Student: The target is a SWIM-type domain-containing protein from the TACK group.

Target sequence: MYYDESVLKSFKLKFKFKGKSWINRCIERLSDIIETDHPNVWFVKGRIEFGDYNPFYKVVFFSDFKCYFCTCYSMDKRYYLVRMRDICTHIGSVILWRMLRGELFEKYRSM

Starting minibinder: MEKASKEEVKDAFLDVLPIFIRVYRRNKGRMSDEIKEKLVDSLARFLKDVGVFDDEEDAKKVLRGIFF

In silico complex, binder last:
């Protein structure tokens, strides 16, 4: 295991309503995350094998509302609300990335 | 690629902002005025911080037109 096991267990508990494939894709996406100058903005490289059709996705955390948004939610307007309720692996990977850096465990308690 | 520019942060926020607004408007079809005021205040600060508006009060005027 390349990452802290206790953090991975916490992440799996947080997203226990997700399947193992979803969890594993979040772990695999960790190497795709690109930091920016803003602490609440990330880029995530697309992976064709995960069904991505854009080279990059943008994830933004709105701290006052404690919620994340990803540009993948704008890819098909017919499913806009459904995708917003079904948290994507781009966002999941950013949450895991932040947990691994010690940034979220104490500050983020609910969606 | 190492990207850390302020322009790319602004563009990322501008790309997700319409998604954020649409979700709140549709999931909270009867948002209280209190929630709307908090939303306007928080987004106005963010819009100023990322450089979309120079004056937070100008951003609030626009956002009030959207939510009220």
């Amino acid at each position: 295991m390349y990452y802290d096991e206790s953090v991975l267990k916490s992440f799996k508990l947080k997203f226990k309503f997700k399947g193992k494939s979803w969890i594993n894709r979040c772990i695999e996406r960790l190497s795709d995350i690109i930091e920016t100058d803003h602490p609440n903005v990330w880029f995530v490289k697309g992976r064709i094998e995960f069904g991505d059709y854009n080279p990059f996705y943008k994830v933004v955390f709105f701290s006052d509302f404690k919620c994340y948004f990803c540009t993948c939610y704008s890819m098909d307007k017919r499913y806009y609300l459904v995708r917003m309720r079904d948290i994507c692996t781009h966002i999941g990977s950013v949450i895991l990335w932040r947990m691994l850096r010690g940034e979220l465990f104490e500050k983020y308690r609910s969606m | 690629m190492e990207k850390a520019s302020k322009e790319e942060v602004k563009d990322a926020f501008l790309d997700v902002l319409p998604i954020f607004i649409r979700v709140y408007r549709r999931n909270k079809g009867r948002m209280s005025d209190e929630i709307k005021e908090k939303l306007v205040d928080s987004l106005a600060r963010f819009l100023k911080d990322v450089g979309v508006f120079d004056d937070e009060e100008d951003a609030k005027k626009v956002l009030r037109g959207i939510f009220f």

Every statement here about binding is inferred from computed structures, with nothing measured.

The first candidate has E8Q and V23F in the binder's first helix. E8 grazes target F43, while V23 lies against target F69 and M84. How does it fare?

Tutor: It comes out ahead in the prediction and becomes the parent sequence. Q8 packs against F43, and F23 keeps valine's partners while adding a backbone hydrogen bond to target Y80. A neutral amide and a larger hydrophobic side chain may both suit these aromatic surroundings.

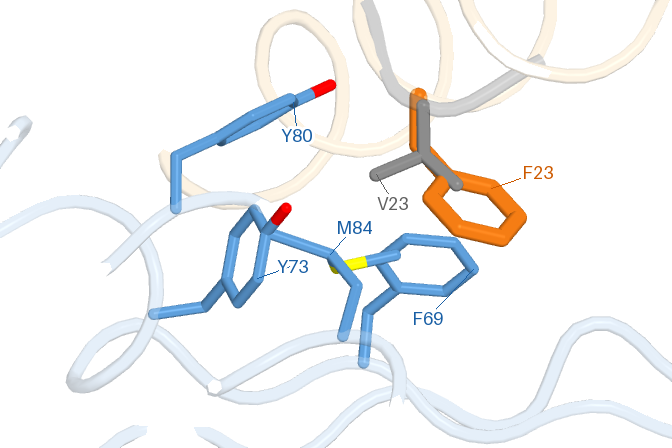
V23F near target F69, Y80 and M84, with the old side chain gray, the new one orange and target residues blue. Dashes in these pictures mark polar contacts in a single prediction; the text counts only contacts that most of the models share.

Student: What about A12N with F46L? A12 touches target F43 and K58; F46, in the second helix, meets target H38 and N40.

Tutor: Predicted binding is much weaker, and no reliable pose emerges. Asparagine may crowd the space alanine occupies against the target's strands, though leucine could also contribute.

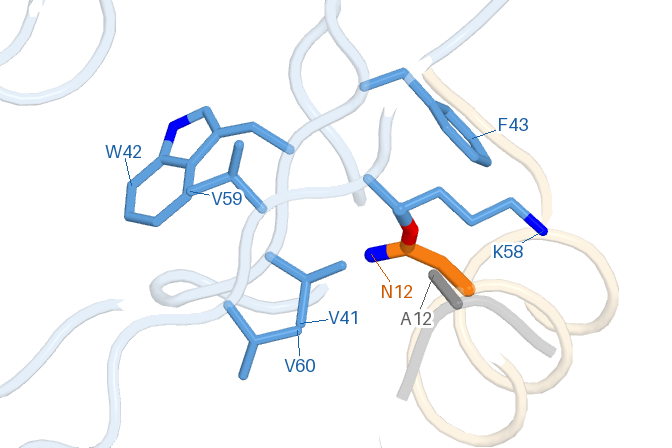
A12N beside target F43 and K58.

Student: Suppose A12G is paired with I19V, where the first helix meets target F69 and Y73?

Tutor: That falls far behind in the prediction, with its placement uncertain. Both changes remove nonpolar surface, and glycine can also destabilize a helix.

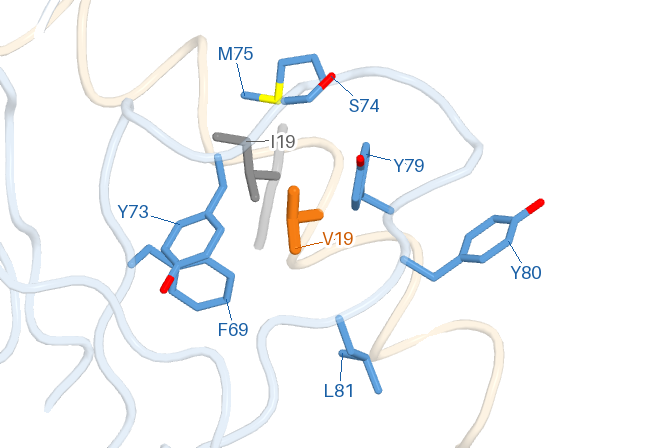
I19V beside target F69 and Y73.

Student: Next are A4L and I19H. A4, in the binder's opening loop, rests on target T36 and F43; I19 still touches target F69 and Y73.

Tutor: The pair is inferior by the score and lacks a dependable pose. Leucine could be too bulky, or histidine too polar for isoleucine's aromatic neighbors.

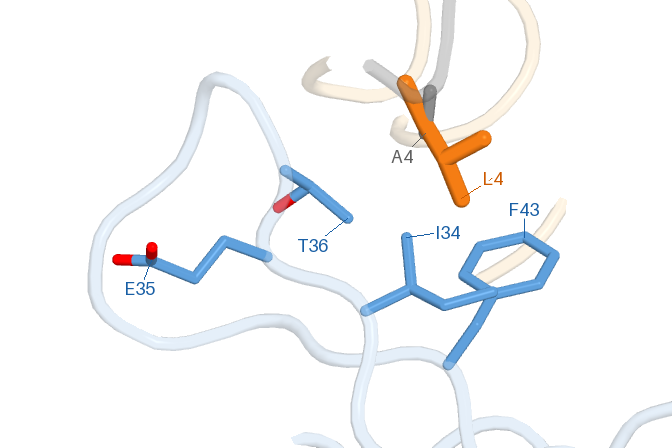
A4L near target E35, T36 and F43.

Student: And F23E with L43N? F23 contacts target F69, M84 and Y80, and L43, in the second helix, lies on target F62.

Tutor: These are predicted to be strongly deleterious, leaving the docking unresolved. Placing a charge and an amide against hydrophobic partners probably costs hydration without supplying good packing.

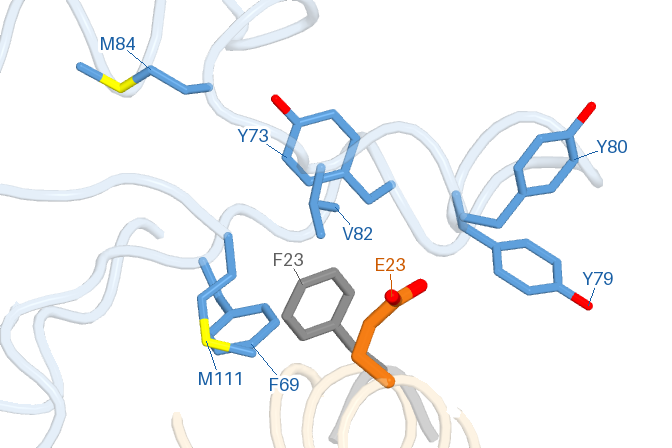
F23E near target F69, Y80 and M84.

Student: How about R26F and F46A? R26, late in the first helix, touches target Y80, and F46 meets target H38 and N40.

Tutor: Together they are predicted to be roughly neutral, so the parent sequence stays. F26 only brushes target L81, and A46 has no lasting contact. Binder V9 loses target V41, but binder F13 picks up V41 and H38, perhaps compensating for the missing ring.

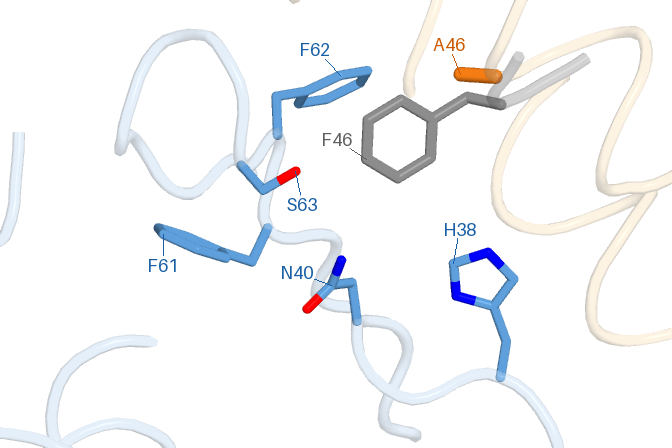
F46A near target H38, N40 and F62.

Student: Now V16G and R22W, both in the first helix. V16 sits on target V60, F62 and F69; R22 packs against target Y80 and makes a backbone hydrogen bond with it.

Tutor: The score puts this far below the parent sequence, without a trustworthy pose. Glycine would leave a gap in a hydrophobic patch, although tryptophan's bulk may matter too.

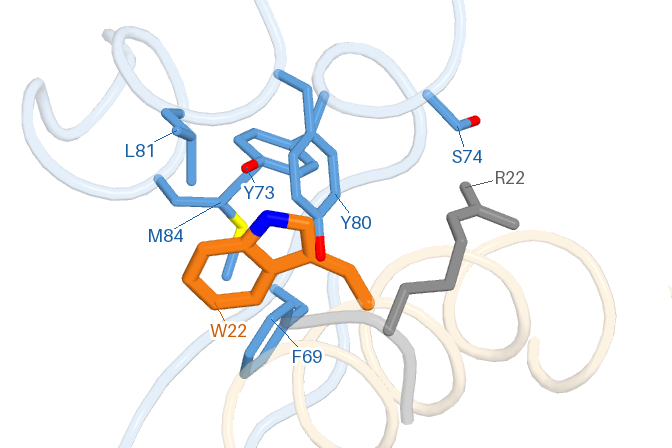
R22W near target Y73 and Y80, with the variant overlaid on the earlier design's pose.

Student: What of R26E and L39M? R26 rests on target Y80, and L39, in the second helix, on target F65.

Tutor: Predicted binding is stronger, and both changes carry forward. M39 stays on F65, while E26 has no steady partner. Binder I19 gains target T71, but binder R22 loses its packing on Y80, F23 its hydrogen bond there, and V50 its contact with target H38. Flexible methionine may fit F65 better, but these contacts don't clearly explain the gain.

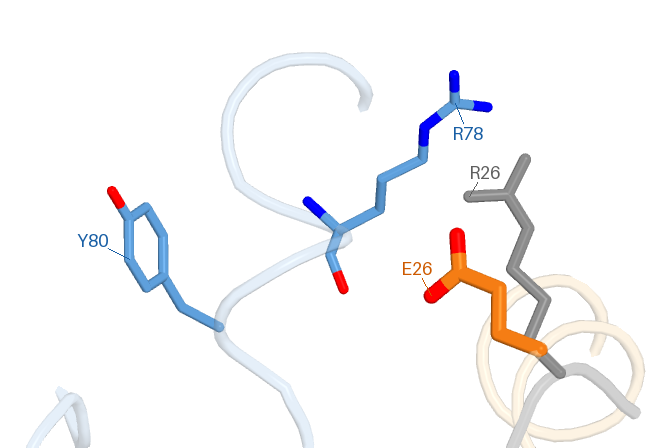
R26E near target R78 and Y80.

Student: Then F20M with K38N? F20, in the first helix, lies against target F62, F65 and F69. K38, in the second, skims target D64 and F65.

Tutor: This lands well behind in the prediction, with no settled binding mode. Methionine may be a poor substitute for a flat ring among aromatics, and asparagine removes a positive charge near D64.

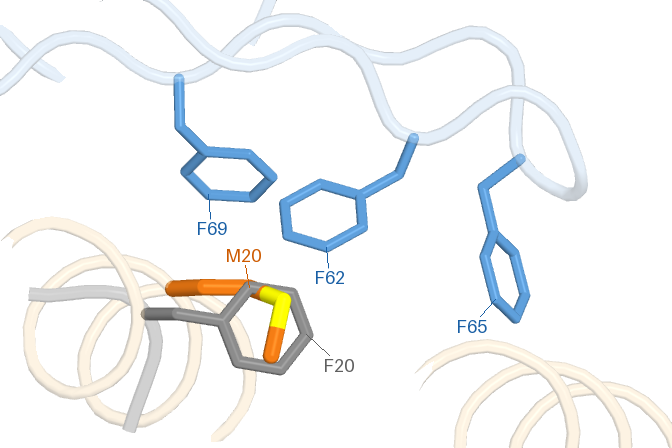
F20M among target F62, F65 and F69.

Student: Another candidate has F20W at that same cluster, plus A12H facing target F43 and K58.

Tutor: It is far inferior by the score and cannot be placed with confidence. Both side chains grow, so either might overfill its site. Aromatic character alone may not be enough at position 20.

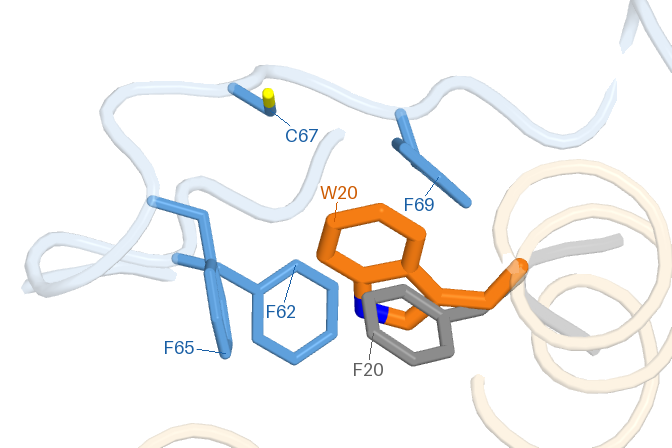
F20W among target F62, F65, C67 and F69.

Student: What happens with V9L and E26R? V9, early in the first helix, contacts target T36, H38 and V41; E26 has no regular partner.

Tutor: Predicted binding is much stronger, making this the parent sequence. L9 retains valine's contacts and reaches target D37, while the restored R26 remains unengaged. Binder E2 gains a salt bridge to target K45, F13 gains target V60, and V16 gains target K58. Binder D15 loses its packing on K58, and I19 leaves target Y73. Leucine's longer reach plausibly improves the fit, though its effect isn't isolated.

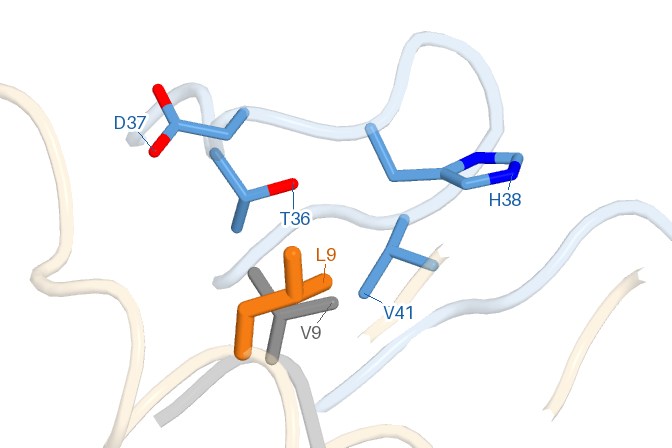
V9L against target T36, D37, H38 and V41.

Student: How do M31F and L43N compare? M31, in the loop between the helices, has no consistent target contact, and L43 touches target F62.

Tutor: They come out far behind in the prediction, with an unreliable pose. Both candidates containing L43N fare badly, suggesting that F62 favors a nonpolar neighbor, though each carries another change.

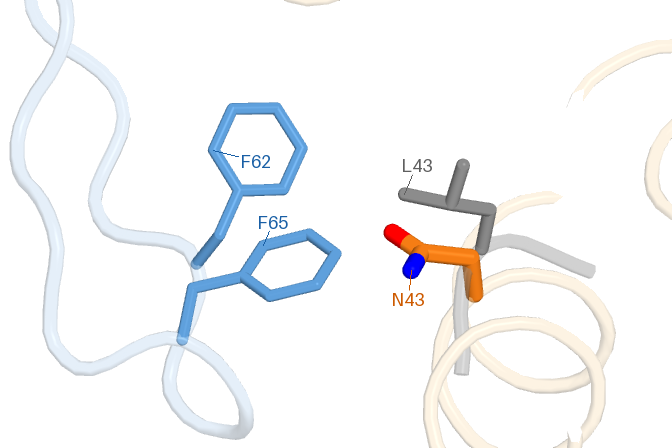
L43N near target F62 and F65.

Student: Consider A4V and F20D. A4 touches target T36 and F43 and forms a backbone-to-backbone hydrogen bond with target E35. F20 nestles among target F62, F65, C67 and F69.

Tutor: Predicted binding weakens sharply, and no convincing pose remains. Burying aspartate in that hydrophobic cluster is probably costly; branched valine might also disturb the backbone pairing.

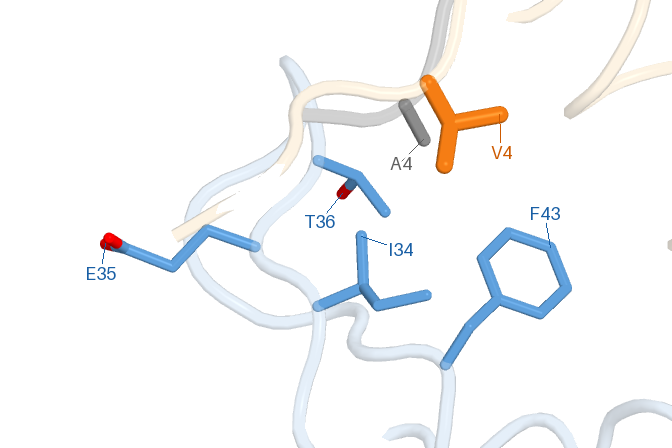
A4V near target E35, T36 and F43.

Student: What about K3D with R22E? K3, in the opening loop, touches target T36 and forms a salt bridge with target D37. R22 packs on and hydrogen-bonds to target Y80.

Tutor: The combination is predicted to be highly deleterious, and its docking is uncertain. Aspartate would likely repel D37, while glutamate lacks arginine's reach and hydrogen-bond donors.

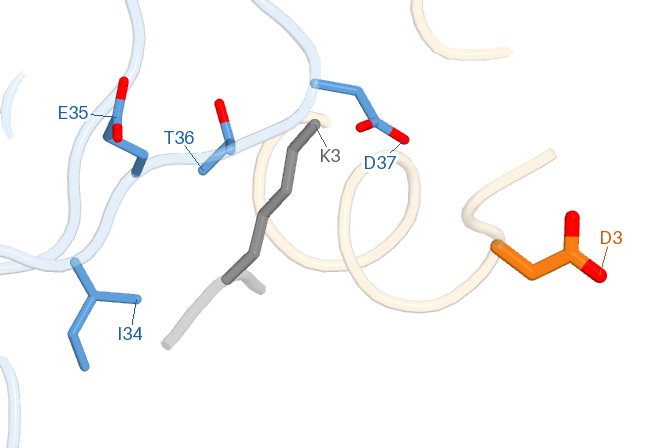
K3D near target T36 and D37, with the variant superimposed on the earlier design's pose.

Student: And F13L with F46Y? F13, in the first helix, lies on target V60 and F62; F46 now covers target H38, V41, V60 and F62.

Tutor: This is markedly inferior by the score. L13 contacts target V41 instead of its old partners. Y46 leaves V41 but adds packing on target N40 and F61, hydrogen-bonding to N40 and the backbones of F61 and S63. Binder D49 also engages H38. However, binder E2 loses its salt bridge to target K45, V16 its contact with target K58, and K38 its hydrogen bond to the target D64 backbone. The new polar bonds apparently don't repay the disturbance.

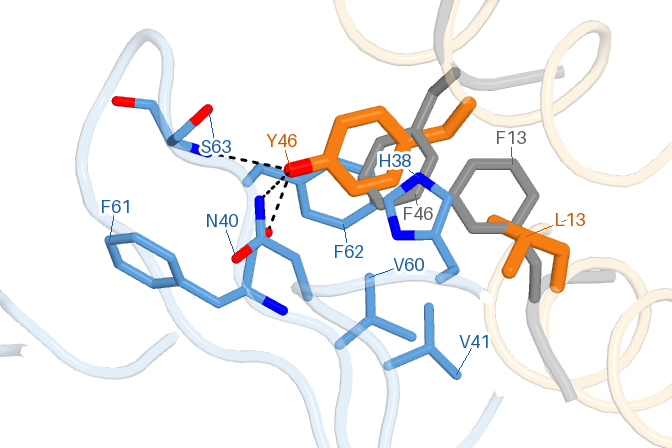
F46Y and F13L near target H38, N40, V41, V60 and F62.

Student: Suppose F46W occupies that same site, alongside M1L, where the binder's terminus touches target E35?

Tutor: The prediction places it far behind, without a credible pose. Tryptophan may be too large here, but M1L could share the responsibility.

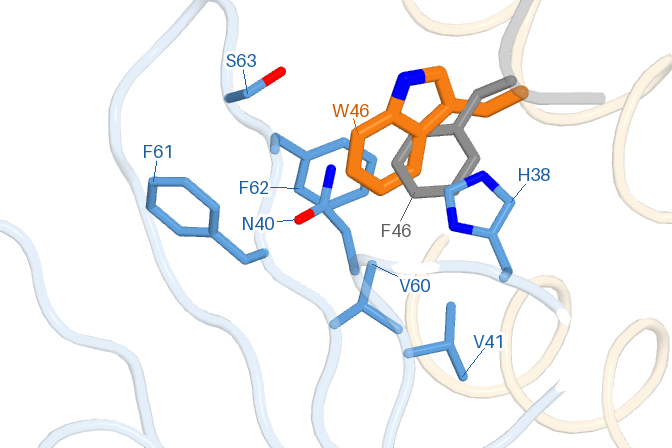
F46W near target H38, V41, V60 and F62.

Student: What about V16I and M39L? V16 contacts target K58, V60, F62 and F69, while M39 rests on target F65.

Tutor: Predicted binding drops steeply, and the pose becomes doubtful. Earlier parent sequences accommodate L39, so suspicion leans toward isoleucine crowding a snug site, although losing methionine may also matter.

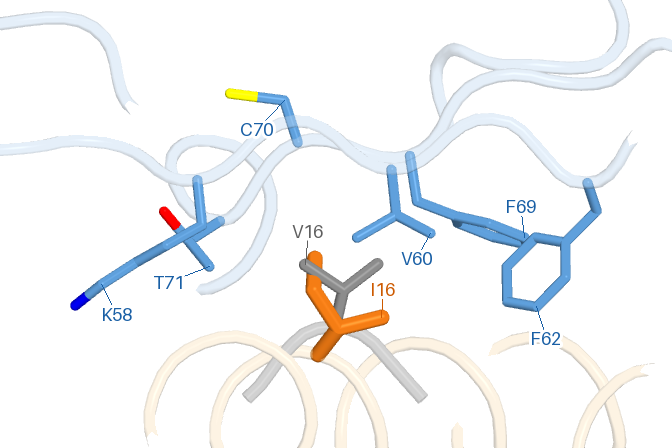
V16I against target K58, V60, F62 and F69.

Student: And F23M with Y24F? In the first helix, F23 lies on target F69 and Y24 on target F65.

Tutor: These too are predicted to be very deleterious, with no secure placement. One removes a ring and the other a hydroxyl, but the known contacts don't explain so large a decline.

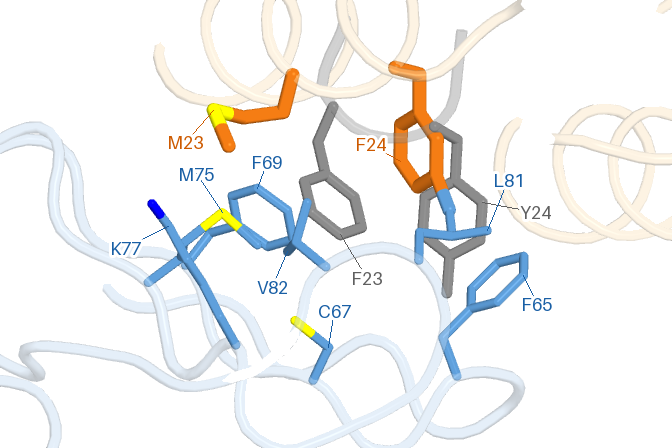
F23M and Y24F near target F65, C67 and F69.

Student: Which design is best overall?

Tutor: The one carrying E8Q, V9L, V23F and L39M. It is far ahead of the start in the prediction, and its interface is modelled with confidence.

Final sequence: MEKASKEQLKDAFLDVLPIFIRFYRRNKGRMSDEIKEKMVDSLARFLKDVGVFDDEEDAKKVLRGIFF

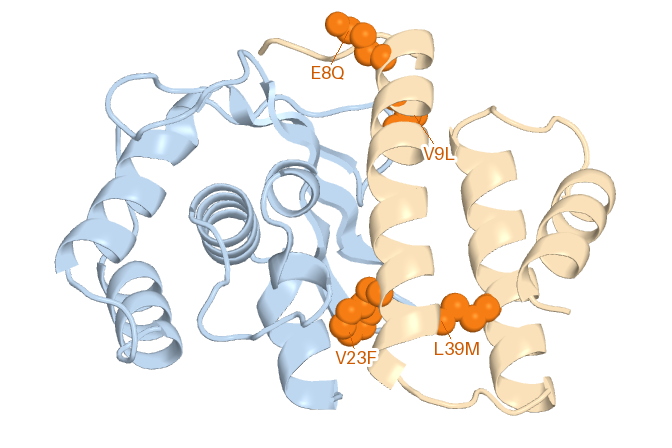
The whole final complex, with the target pale blue, the binder pale orange and side chains that differ from the start as orange spheres.

Student: So what does this target want from a binder?

Tutor: The predictions favor closely fitted hydrophobic side chains over target V60, F62, F65 and F69. Binder F13, V16, I19, F20, F23 and Y24 supply these from the first helix, supported by M39, L43 and F46 from the second. Near target T36, V41 and F43, they favor leucine at binder position 9, glutamine at 8 and small alanines at 4 and 12.

Around the edge, the preferred model pairs binder E2 with target K45, K3 with D37, D15 with K58 and R45 with D64, while binder R22 hydrogen-bonds to target Y80. Position 26 appears more flexible in its requirements.

Since the changes come in pairs, individual preferences remain inferences. The predictions argue against polar residues at binder positions 19, 20, 23 and 43, glycine at 12 or 16, extra bulk at 4, 12, 16, 20 or 46, and reversing the charges at 3 and 22.